Designing a nanobody against a STAS/SEC14 domain protein

A glutamate, the second of two side by side in a surface loop, marks this site on a STAS/SEC14 domain-containing protein from Bacillota. The binder is a nanobody, changed in rounds that are each compared with the best design so far, the template. All structures and binding effects here are model predictions, and experiments might tell a different story.

Target sequence: MEIKDLHGKYFLKVDLERNLVYEKPIGYWTSEDVKRLHNDYVEKIVPLFNGEEWAKLCDLSAYKVSMITEDIQDHVEWGWKNAFTTAATVLDKYDNYRSVIELQMKIAAKDKSFKQEFFYKIENAEKWLKTQGF

Starting nanobody: QVQLQESGGGLVQAGGSLRLSCAASGNITSNYNVGWYRQAPGKEREFVAGISASLYPVYADSVKGRFTISRDNAKNTVYLQMNSLKPEDTAVYYCAVTLSHKLGRASYYQYWGQGTQVTVSS

Computed backbone of the complex, before any changes:
Amino acid sequence: MEIKDLHGKYFLKVDLERNLVYEKPIGYWTSEDVKRLHNDYVEKIVPLFNGEEWAKLCDLSAYKVSMITEDIQDHVEWGWKNAFTTAATVLDKYDNYRSVIELQMKIAAKDKSFKQEFFYKIENAEKWLKTQGF
Amino acid sequence: QVQLQESGGGLVQAGGSLRLSCAASGNITSNYNVGWYRQAPGKEREFVAGISASLYPVYADSVKGRFTISRDNAKNTVYLQMNSLKPEDTAVYYCAVTLSHKLGRASYYQYWGQGTQVTVSS
Repeated sequence: MEIKDLHGKYFLKVDLERNLVYEKPIGYWTSEDVKRLHNDYVEKIVPLFNGEEWAKLCDLSAYKVSMITEDIQDHVEWGWKNAFTTAATVLDKYDNYRSVIELQMKIAAKDKSFKQEFFYKIENAEKWLKTQGF
Repeated sequence: QVQLQESGGGLVQAGGSLRLSCAASGNITSNYNVGWYRQAPGKEREFVAGISASLYPVYADSVKGRFTISRDNAKNTVYLQMNSLKPEDTAVYYCAVTLSHKLGRASYYQYWGQGTQVTVSS
């Protein structure tokens, strides 16, 4: 299943056999962009997992650092209550703001039990997710 | 290597209850998700309920609201409380463990118990 944002800010692809969501945010984001993304997870994606643990591969290589940390935090907190336990995040190693983006994602996912790792290549994120049961 | 032993099966009248236990010989607390499957004569093994290492429970639609899965990590044991039993619940019940989070795929389970018979009379 694939979902494209009507405002062009993200692409989502769901692999139901792996309980894995590929998420690609694009450009600068506002709180309204996070709200649309969150609604897609609530209404269209998470019900398909039937309460099973699920993970994201989040490709941030086209994302621009944005003032949405609290909105991301709210989304992740909801996700944890709905079996979102694991995220692999891909950064652009040539982005001057990559460390700021990494910090934003770490702050947003404060729960000690939530598993999060950062990569520069999608293939390495895939390998790590497989070691986590995805 | 993990060995699994089911217990708690038996004969019960429709509307009755049973509690199944799955005791593990190896430590399953950190990484293994646990599933309960059942198999009636002439049918394929089907998913009943599962519980992740992080304690997220999952139920097949046919048992939702009647069965409750729980996990006691201190005892390395998983329980299936079965209430409001129906004749259609008659089967051999198996517990199994997997590292996968896709609990409804029997082929993903690495270790299986020997099963316990549950018979529900009308």

Numbering runs sequentially along each chain, without an antibody scheme. The glutamate is the target's Glu53, next to Glu52. The nanobody approaches with CDR2 (including positions 52 to 58) and CDR3 (including 99 to 108). Changes always refer to the nanobody.

Round 1 is p.Leu99Ile+p.Leu103Phe, in CDR3. Leu99 grazes the target's Gly133, and Leu103 hydrogen bonds to the target's Glu52 through its backbone. Predicted binding is about the same, so the template stays. Ile99 remains peripheral, while Phe103 keeps the bond and leans on Glu52 without evident benefit.

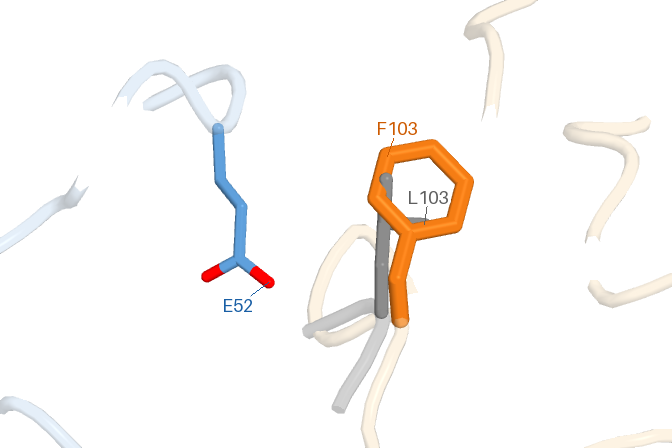
p.Leu103Phe beside target Glu52, with the old side chain gray, the new one orange and target residues blue. Dashes in these pictures mark polar contacts in a single prediction; the text goes by what most predictions agree on, which may be fewer bonds.

Round 2, p.Tyr56Leu+p.Val58Ile, moves to CDR2. Tyr56 lies against target Glu53, Ala83 and Thr85 and hydrogen bonds to the Trp80 backbone; Val58 touches target Gly51 and Glu52. The pair is predicted to bind worse and is dropped. Ile58 preserves valine's contacts, but Leu56 loses Thr85 and has no donor for Trp80, making it the likelier cause.

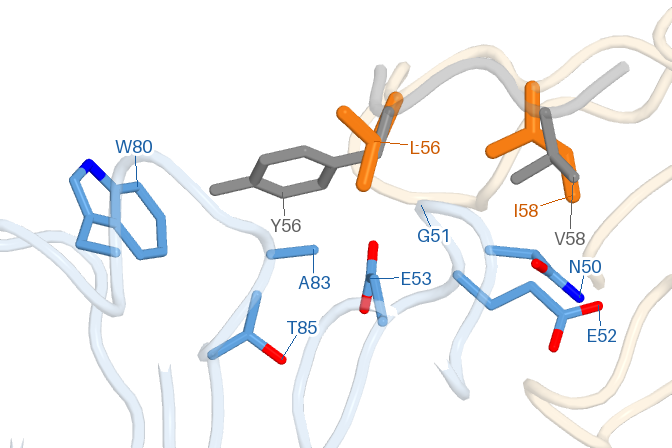
p.Tyr56Leu+p.Val58Ile near target Gly51, Glu52, Glu53, Trp80, Ala83 and Thr85.

Round 3 tries p.Leu103Gln, where leucine offers only its backbone bond to target Glu52. Predicted binding hardly moves, and leucine stays. Glutamine makes the same bond, suggesting that the main chain matters more here than side-chain polarity.

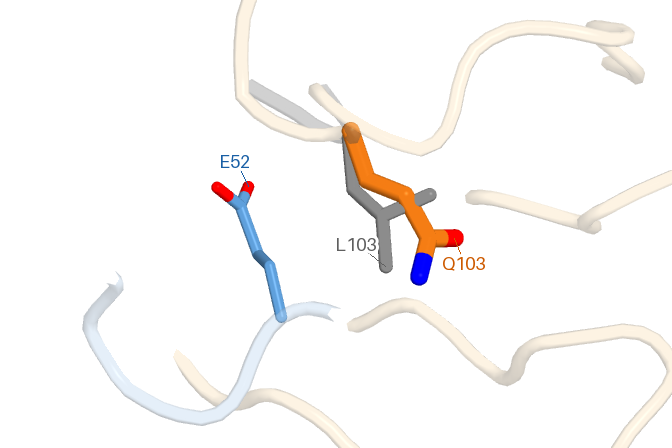
p.Leu103Gln beside target Glu52.

Round 4 puts p.Leu103Pro at that same backbone contact. This design is predicted to bind far worse and is discarded. It cannot be placed reliably on the target, so any explanation is inference, but proline lacks the amide hydrogen to donate to Glu52 and may also distort the loop.

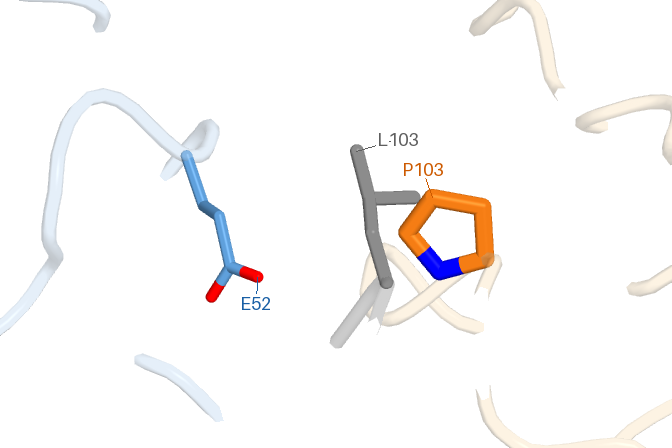
p.Leu103Pro with target Glu52.

Round 5 is p.Tyr56Arg+p.Tyr108Lys. Tyr56 spans target Glu53, Trp80, Ala83 and Thr85, while Tyr108 only brushes target Glu17. Together they are predicted to bind better, and both enter the template. Arg56 gives up Thr85 but retains Ala83 and the Trp80 bond, and adds a salt bridge to Glu53. Lys108 stays marginal, so arginine is the more plausible contributor, though neither is tested alone.

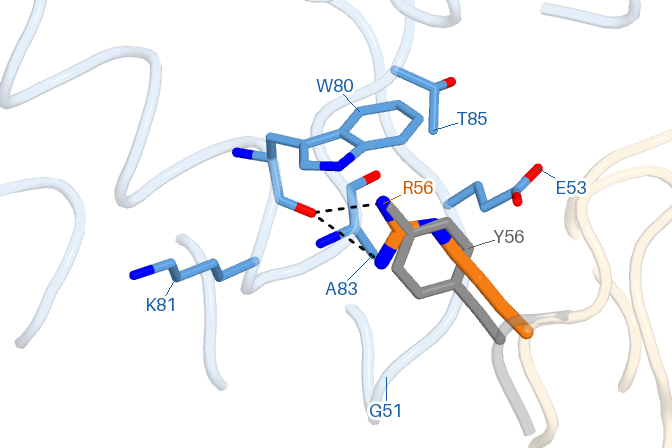
p.Tyr56Arg among target Glu53, Trp80, Ala83 and Thr85.

In round 6, p.Leu99Val+p.Leu103Tyr replaces the leucines that skim target Gly133 and bond to target Glu52. The result is predicted to bind worse and is set aside. Val99 stays at the edge, and Tyr103 keeps the bond while resting against Glu52. These contacts resemble those of round 1 and do not explain the loss.

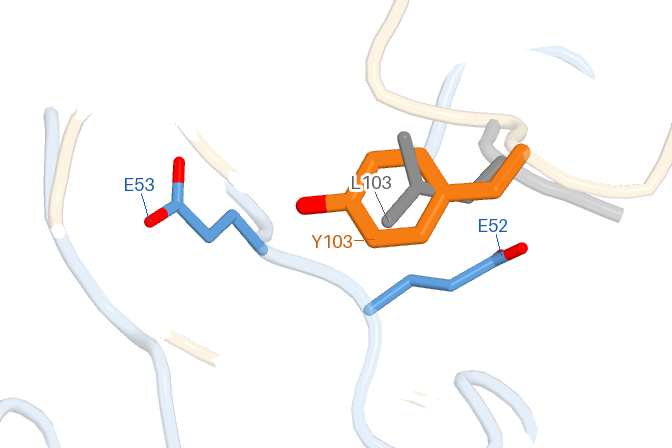
p.Leu103Tyr near target Glu52 and Glu53.

Round 7, p.Lys102Ser, removes a CDR3 lysine that hydrogen bonds to the target's Asn19 and Leu16 backbone and forms a salt bridge with Glu52. Predicted binding is essentially unchanged, and lysine is retained. Ser102 bonds to the Glu17 backbone instead, while the nanobody's Leu103 and Arg105 settle against Glu52 and Glu17, perhaps compensating.

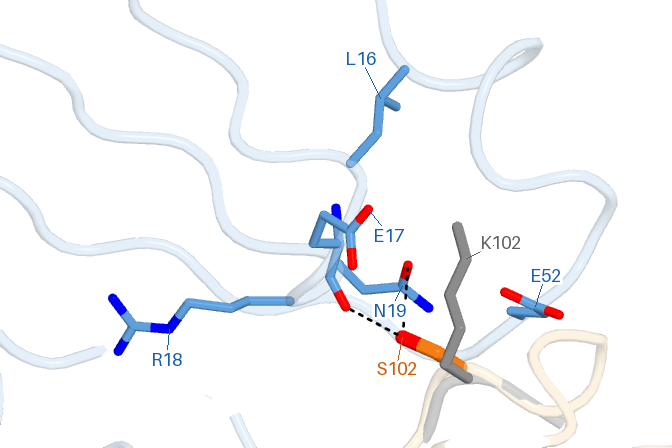
p.Lys102Ser near target Leu16, Glu17, Asn19 and Glu52.

Round 8 combines p.Arg56Val+p.Leu103Met. Arg56 engages target Glu53, Trp80 and Ala83, and Leu103 supplies its backbone bond. The combination is predicted to bind far worse and is rejected. Met103 preserves that bond, whereas Val56 merely touches Glu53, and the nanobody's His101 also loses its bond to that glutamate. As in round 2, a shorter aliphatic residue at 56 probably lacks the reach and donor needed.

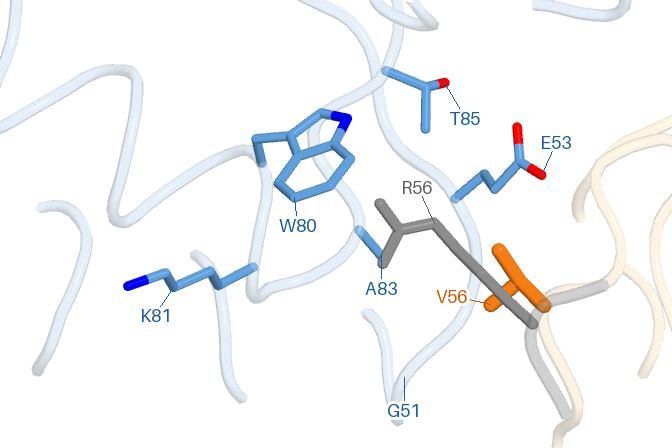
p.Arg56Val near target Glu53, Trp80 and Ala83.

Round 9 is p.Val58Asn+p.His101Ser. Val58 touches target Glu52; His101 nestles against target Glu53, Gly133 and Phe134, hydrogen bonding to Glu53, Asn19 and the Gln132 backbone. The design is predicted to bind far worse than the template, which stands. Asn58 trades Glu52 for a bond to the Asn50 backbone. Ser101 bonds to Asn19 and Gly133 but no longer to Glu53 or Gln132. Serine may be too short, though Asn58 could share the blame.

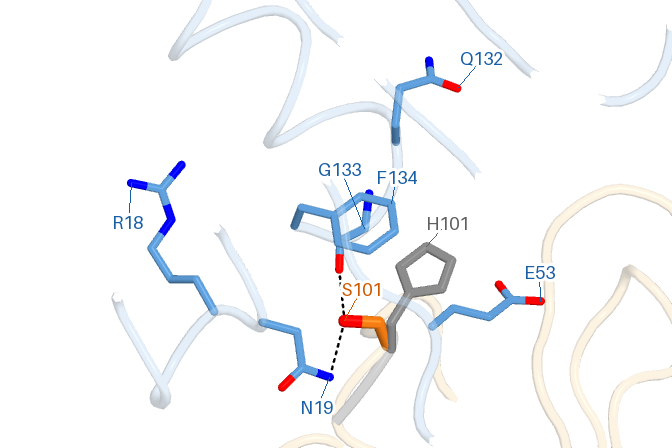
p.His101Ser among target Asn19, Glu53, Gln132, Gly133 and Phe134.

Round 10 brings p.Gly104Arg to a CDR3 glycine whose backbone bonds to target Glu52. It is predicted to bind better and becomes the template. Arg104 keeps that bond, adds a salt bridge to Glu52, and lies along the target's Asn50, bonding to its backbone. A long cationic side chain apparently exploits acceptors that glycine cannot reach.

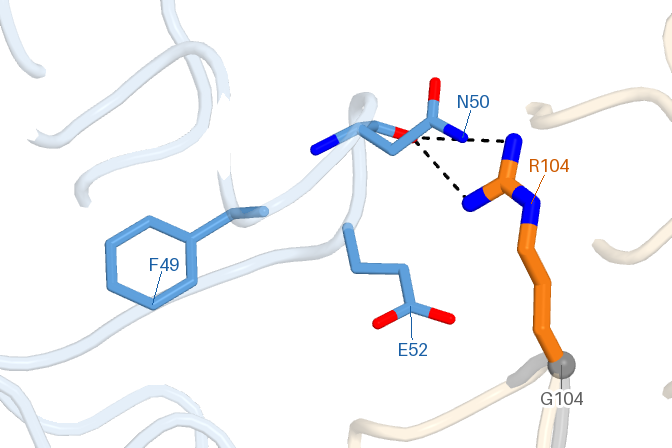
p.Gly104Arg beside target Phe49, Asn50 and Glu52.

Round 11, p.Leu99Arg, returns to the leucine at the fringe of target Gly133. The prediction shows no real difference in binding, and leucine stays. Arg99 only skims Gln132 and Gly133, so its charge seems to find no partner.

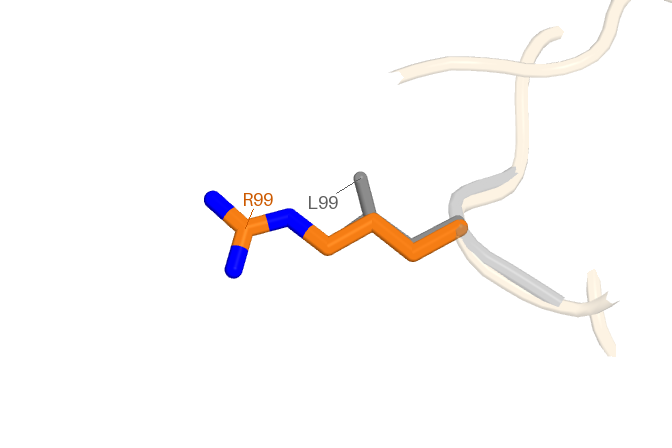
p.Leu99Arg, with no target residue close enough to be drawn.

Round 12 tests p.His101Lys, replacing the histidine that bonds to target Asn19, Glu53 and Gln132. Predicted binding is comparable, so histidine is kept. Lys101 still fits against Glu53, Gly133 and Phe134, with a salt bridge to Glu53 and a backbone bond to Gly133. The nanobody's Arg56 and Arg104 lose their salt bridges, however, so gains and losses may cancel.

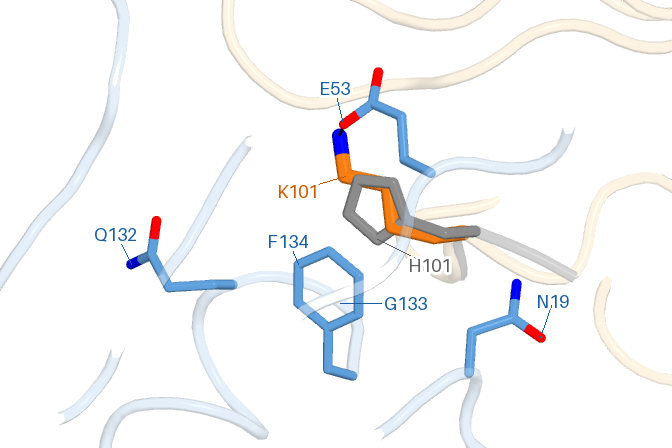
p.His101Lys among target Asn19, Glu53, Gln132, Gly133 and Phe134.

Round 13 is p.Leu103Arg+p.Arg105Lys. Leu103 bonds to target Glu52, and Arg105, also in CDR3, pairs with target Glu17. This variant is predicted to bind far worse and goes no further. Both interactions survive. The nanobody's Arg104 loses its salt bridge, but that also happens in round 12, so the contacts leave this drop largely unexplained.

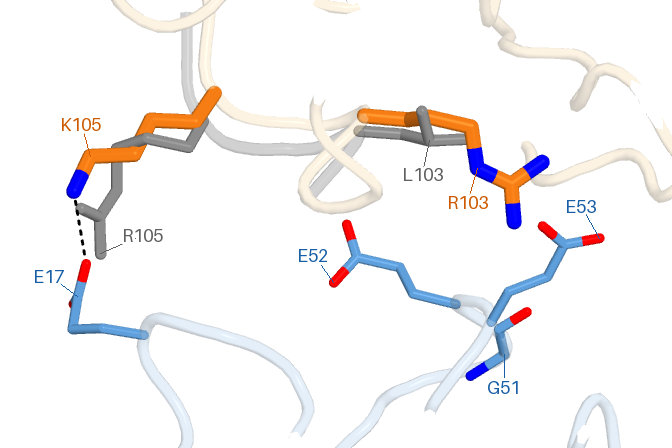
p.Leu103Arg+p.Arg105Lys near target Glu17, Glu52 and Glu53.

Round 14 makes p.Ser54Leu+p.Arg105Lys. Ser54, in CDR2, now scarcely reaches target Glu53, and Arg105 has its salt bridge to target Glu17. The pair is predicted to bind better, and both are carried forward. Leu54 rests against the target's Trp80 and Thr85, while Lys105 maintains the bridge. The added nonpolar contact may help, although it is not isolated. Lysine's presence here also points to Arg103 as the likelier trouble in round 13.

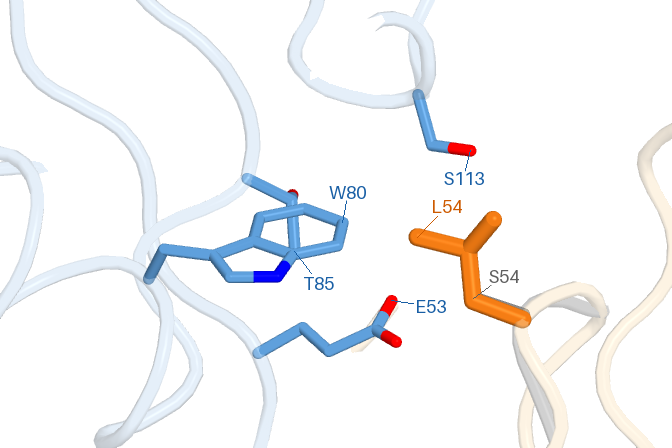
p.Ser54Leu near target Glu53, Trp80 and Thr85.

Round 15, p.Leu54Arg+p.Arg104Phe, alters the leucine against target Trp80 and Thr85 and the arginine holding target Asn50 and Glu52. It is predicted to bind worse, leaving the template as it is. Arg54 gains a salt bridge to Glu53 but leaves Trp80 and approaches the target's positive Lys115. Phe104 touches Asn50 and Glu52 without arginine's side-chain bonds. Either change could be responsible.

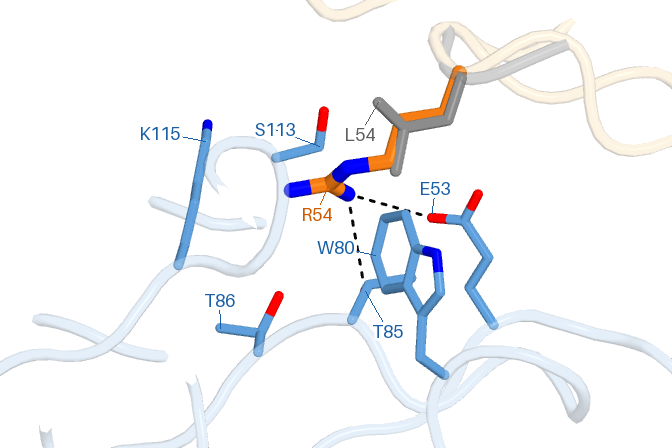
p.Leu54Arg among target Glu53, Trp80, Thr85 and Lys115.

Round 16 applies p.Ser52Glu to the CDR2 serine that hydrogen bonds to target Glu53. The variant is predicted to bind far worse, and serine stays. The new carboxylate sits against Glu53, and the nanobody's Leu54, Val58 and His101 lose their respective contact with Trp80, contact with Gly51 and bond to Glu53. Repulsion and extra bulk probably unsettle the surrounding interface.

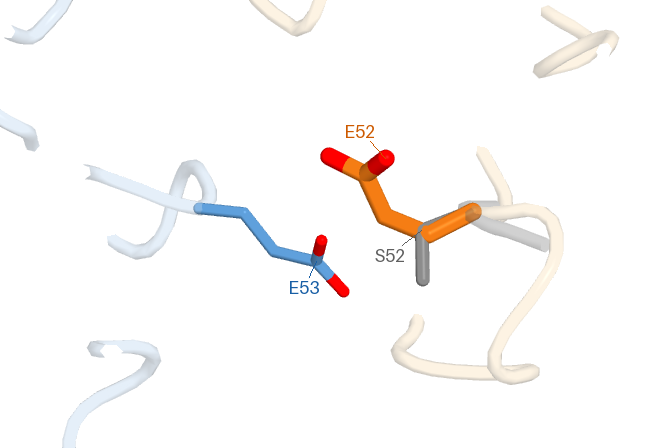
p.Ser52Glu beside target Glu53.

Round 17, p.Arg104Glu, reverses the charge on the residue engaging target Asn50 and Glu52. This one is predicted to bind worse and is not kept. The backbone bond persists, but Asn50 is released and the salt bridge gives way to neighbouring negative charges, consistent with a preference for a cationic donor here.

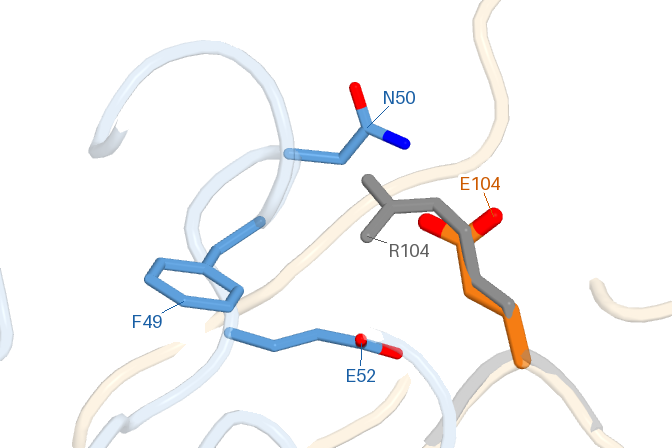
p.Arg104Glu near target Asn50 and Glu52.

Round 18 is p.Leu54Asn+p.Ser100Tyr. Leu54 contacts target Trp80 and Thr85, and Ser100, in CDR3, just reaches target Gly133. Predicted binding stays level, and the template is retained. Asn54 turns to hydrogen bond with Glu53, and Tyr100 lies against Gly133. These contacts may offset the lost packing, so leucine is not the only workable option.

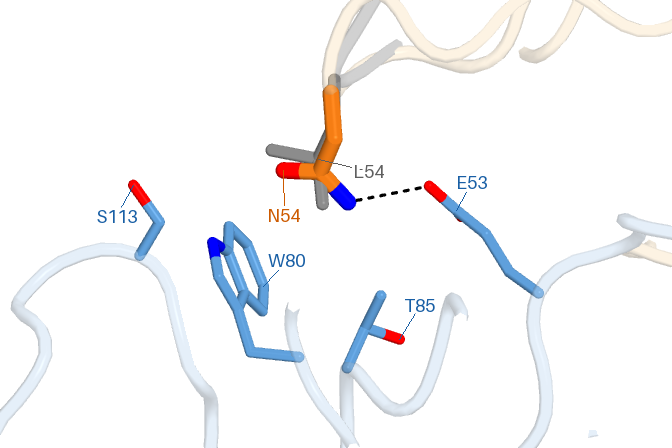
p.Leu54Asn near target Glu53, Trp80 and Thr85.

The best design is the round 14 template, p.Ser54Leu+p.Tyr56Arg+p.Gly104Arg+p.Arg105Lys+p.Tyr108Lys. It is predicted to bind far better than the starting nanobody, with a confidently modelled interface.

Final nanobody: QVQLQESGGGLVQAGGSLRLSCAASGNITSNYNVGWYRQAPGKEREFVAGISALLRPVYADSVKGRFTISRDNAKNTVYLQMNSLKPEDTAVYYCAVTLSHKLRKASKYQYWGQGTQVTVSS

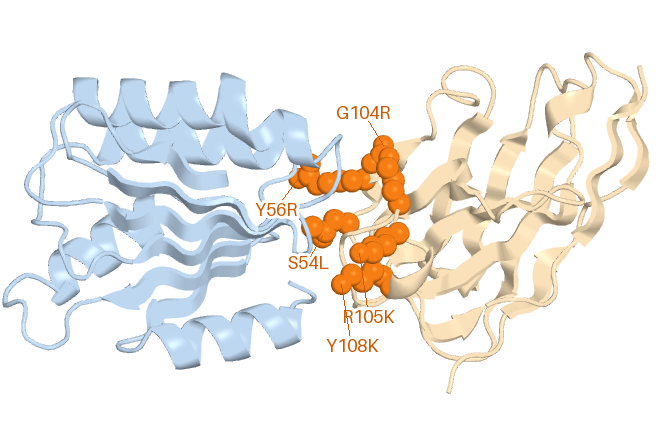
The whole final complex, with the target pale blue, the binder pale orange and side chains that differ from the start as orange spheres.

The predictions favor a binder that surrounds the target's Glu52 and Glu53 with donors and well-placed positive charges. Facing Glu53, that means a small neutral donor at nanobody position 52, a long donor such as arginine at 56 that also reaches the Trp80 backbone, and histidine or lysine at 101. Facing Glu52, they favor an intact backbone amide at 103 and arginine at 104. Lysine or arginine at 105 pairs with Glu17, and leucine at 54 suits Trp80 and Thr85, though alternatives exist. Position 102 tolerates serine, and 99 contributes little contact.

They disfavor acidic residues at 52 or 104 and proline at 103 and, less certainly because the changes came in pairs, short aliphatic residues at 56, serine at 101 and arginine at 103. Extra positive charge appears useful only where it reaches an acidic partner without displacing another.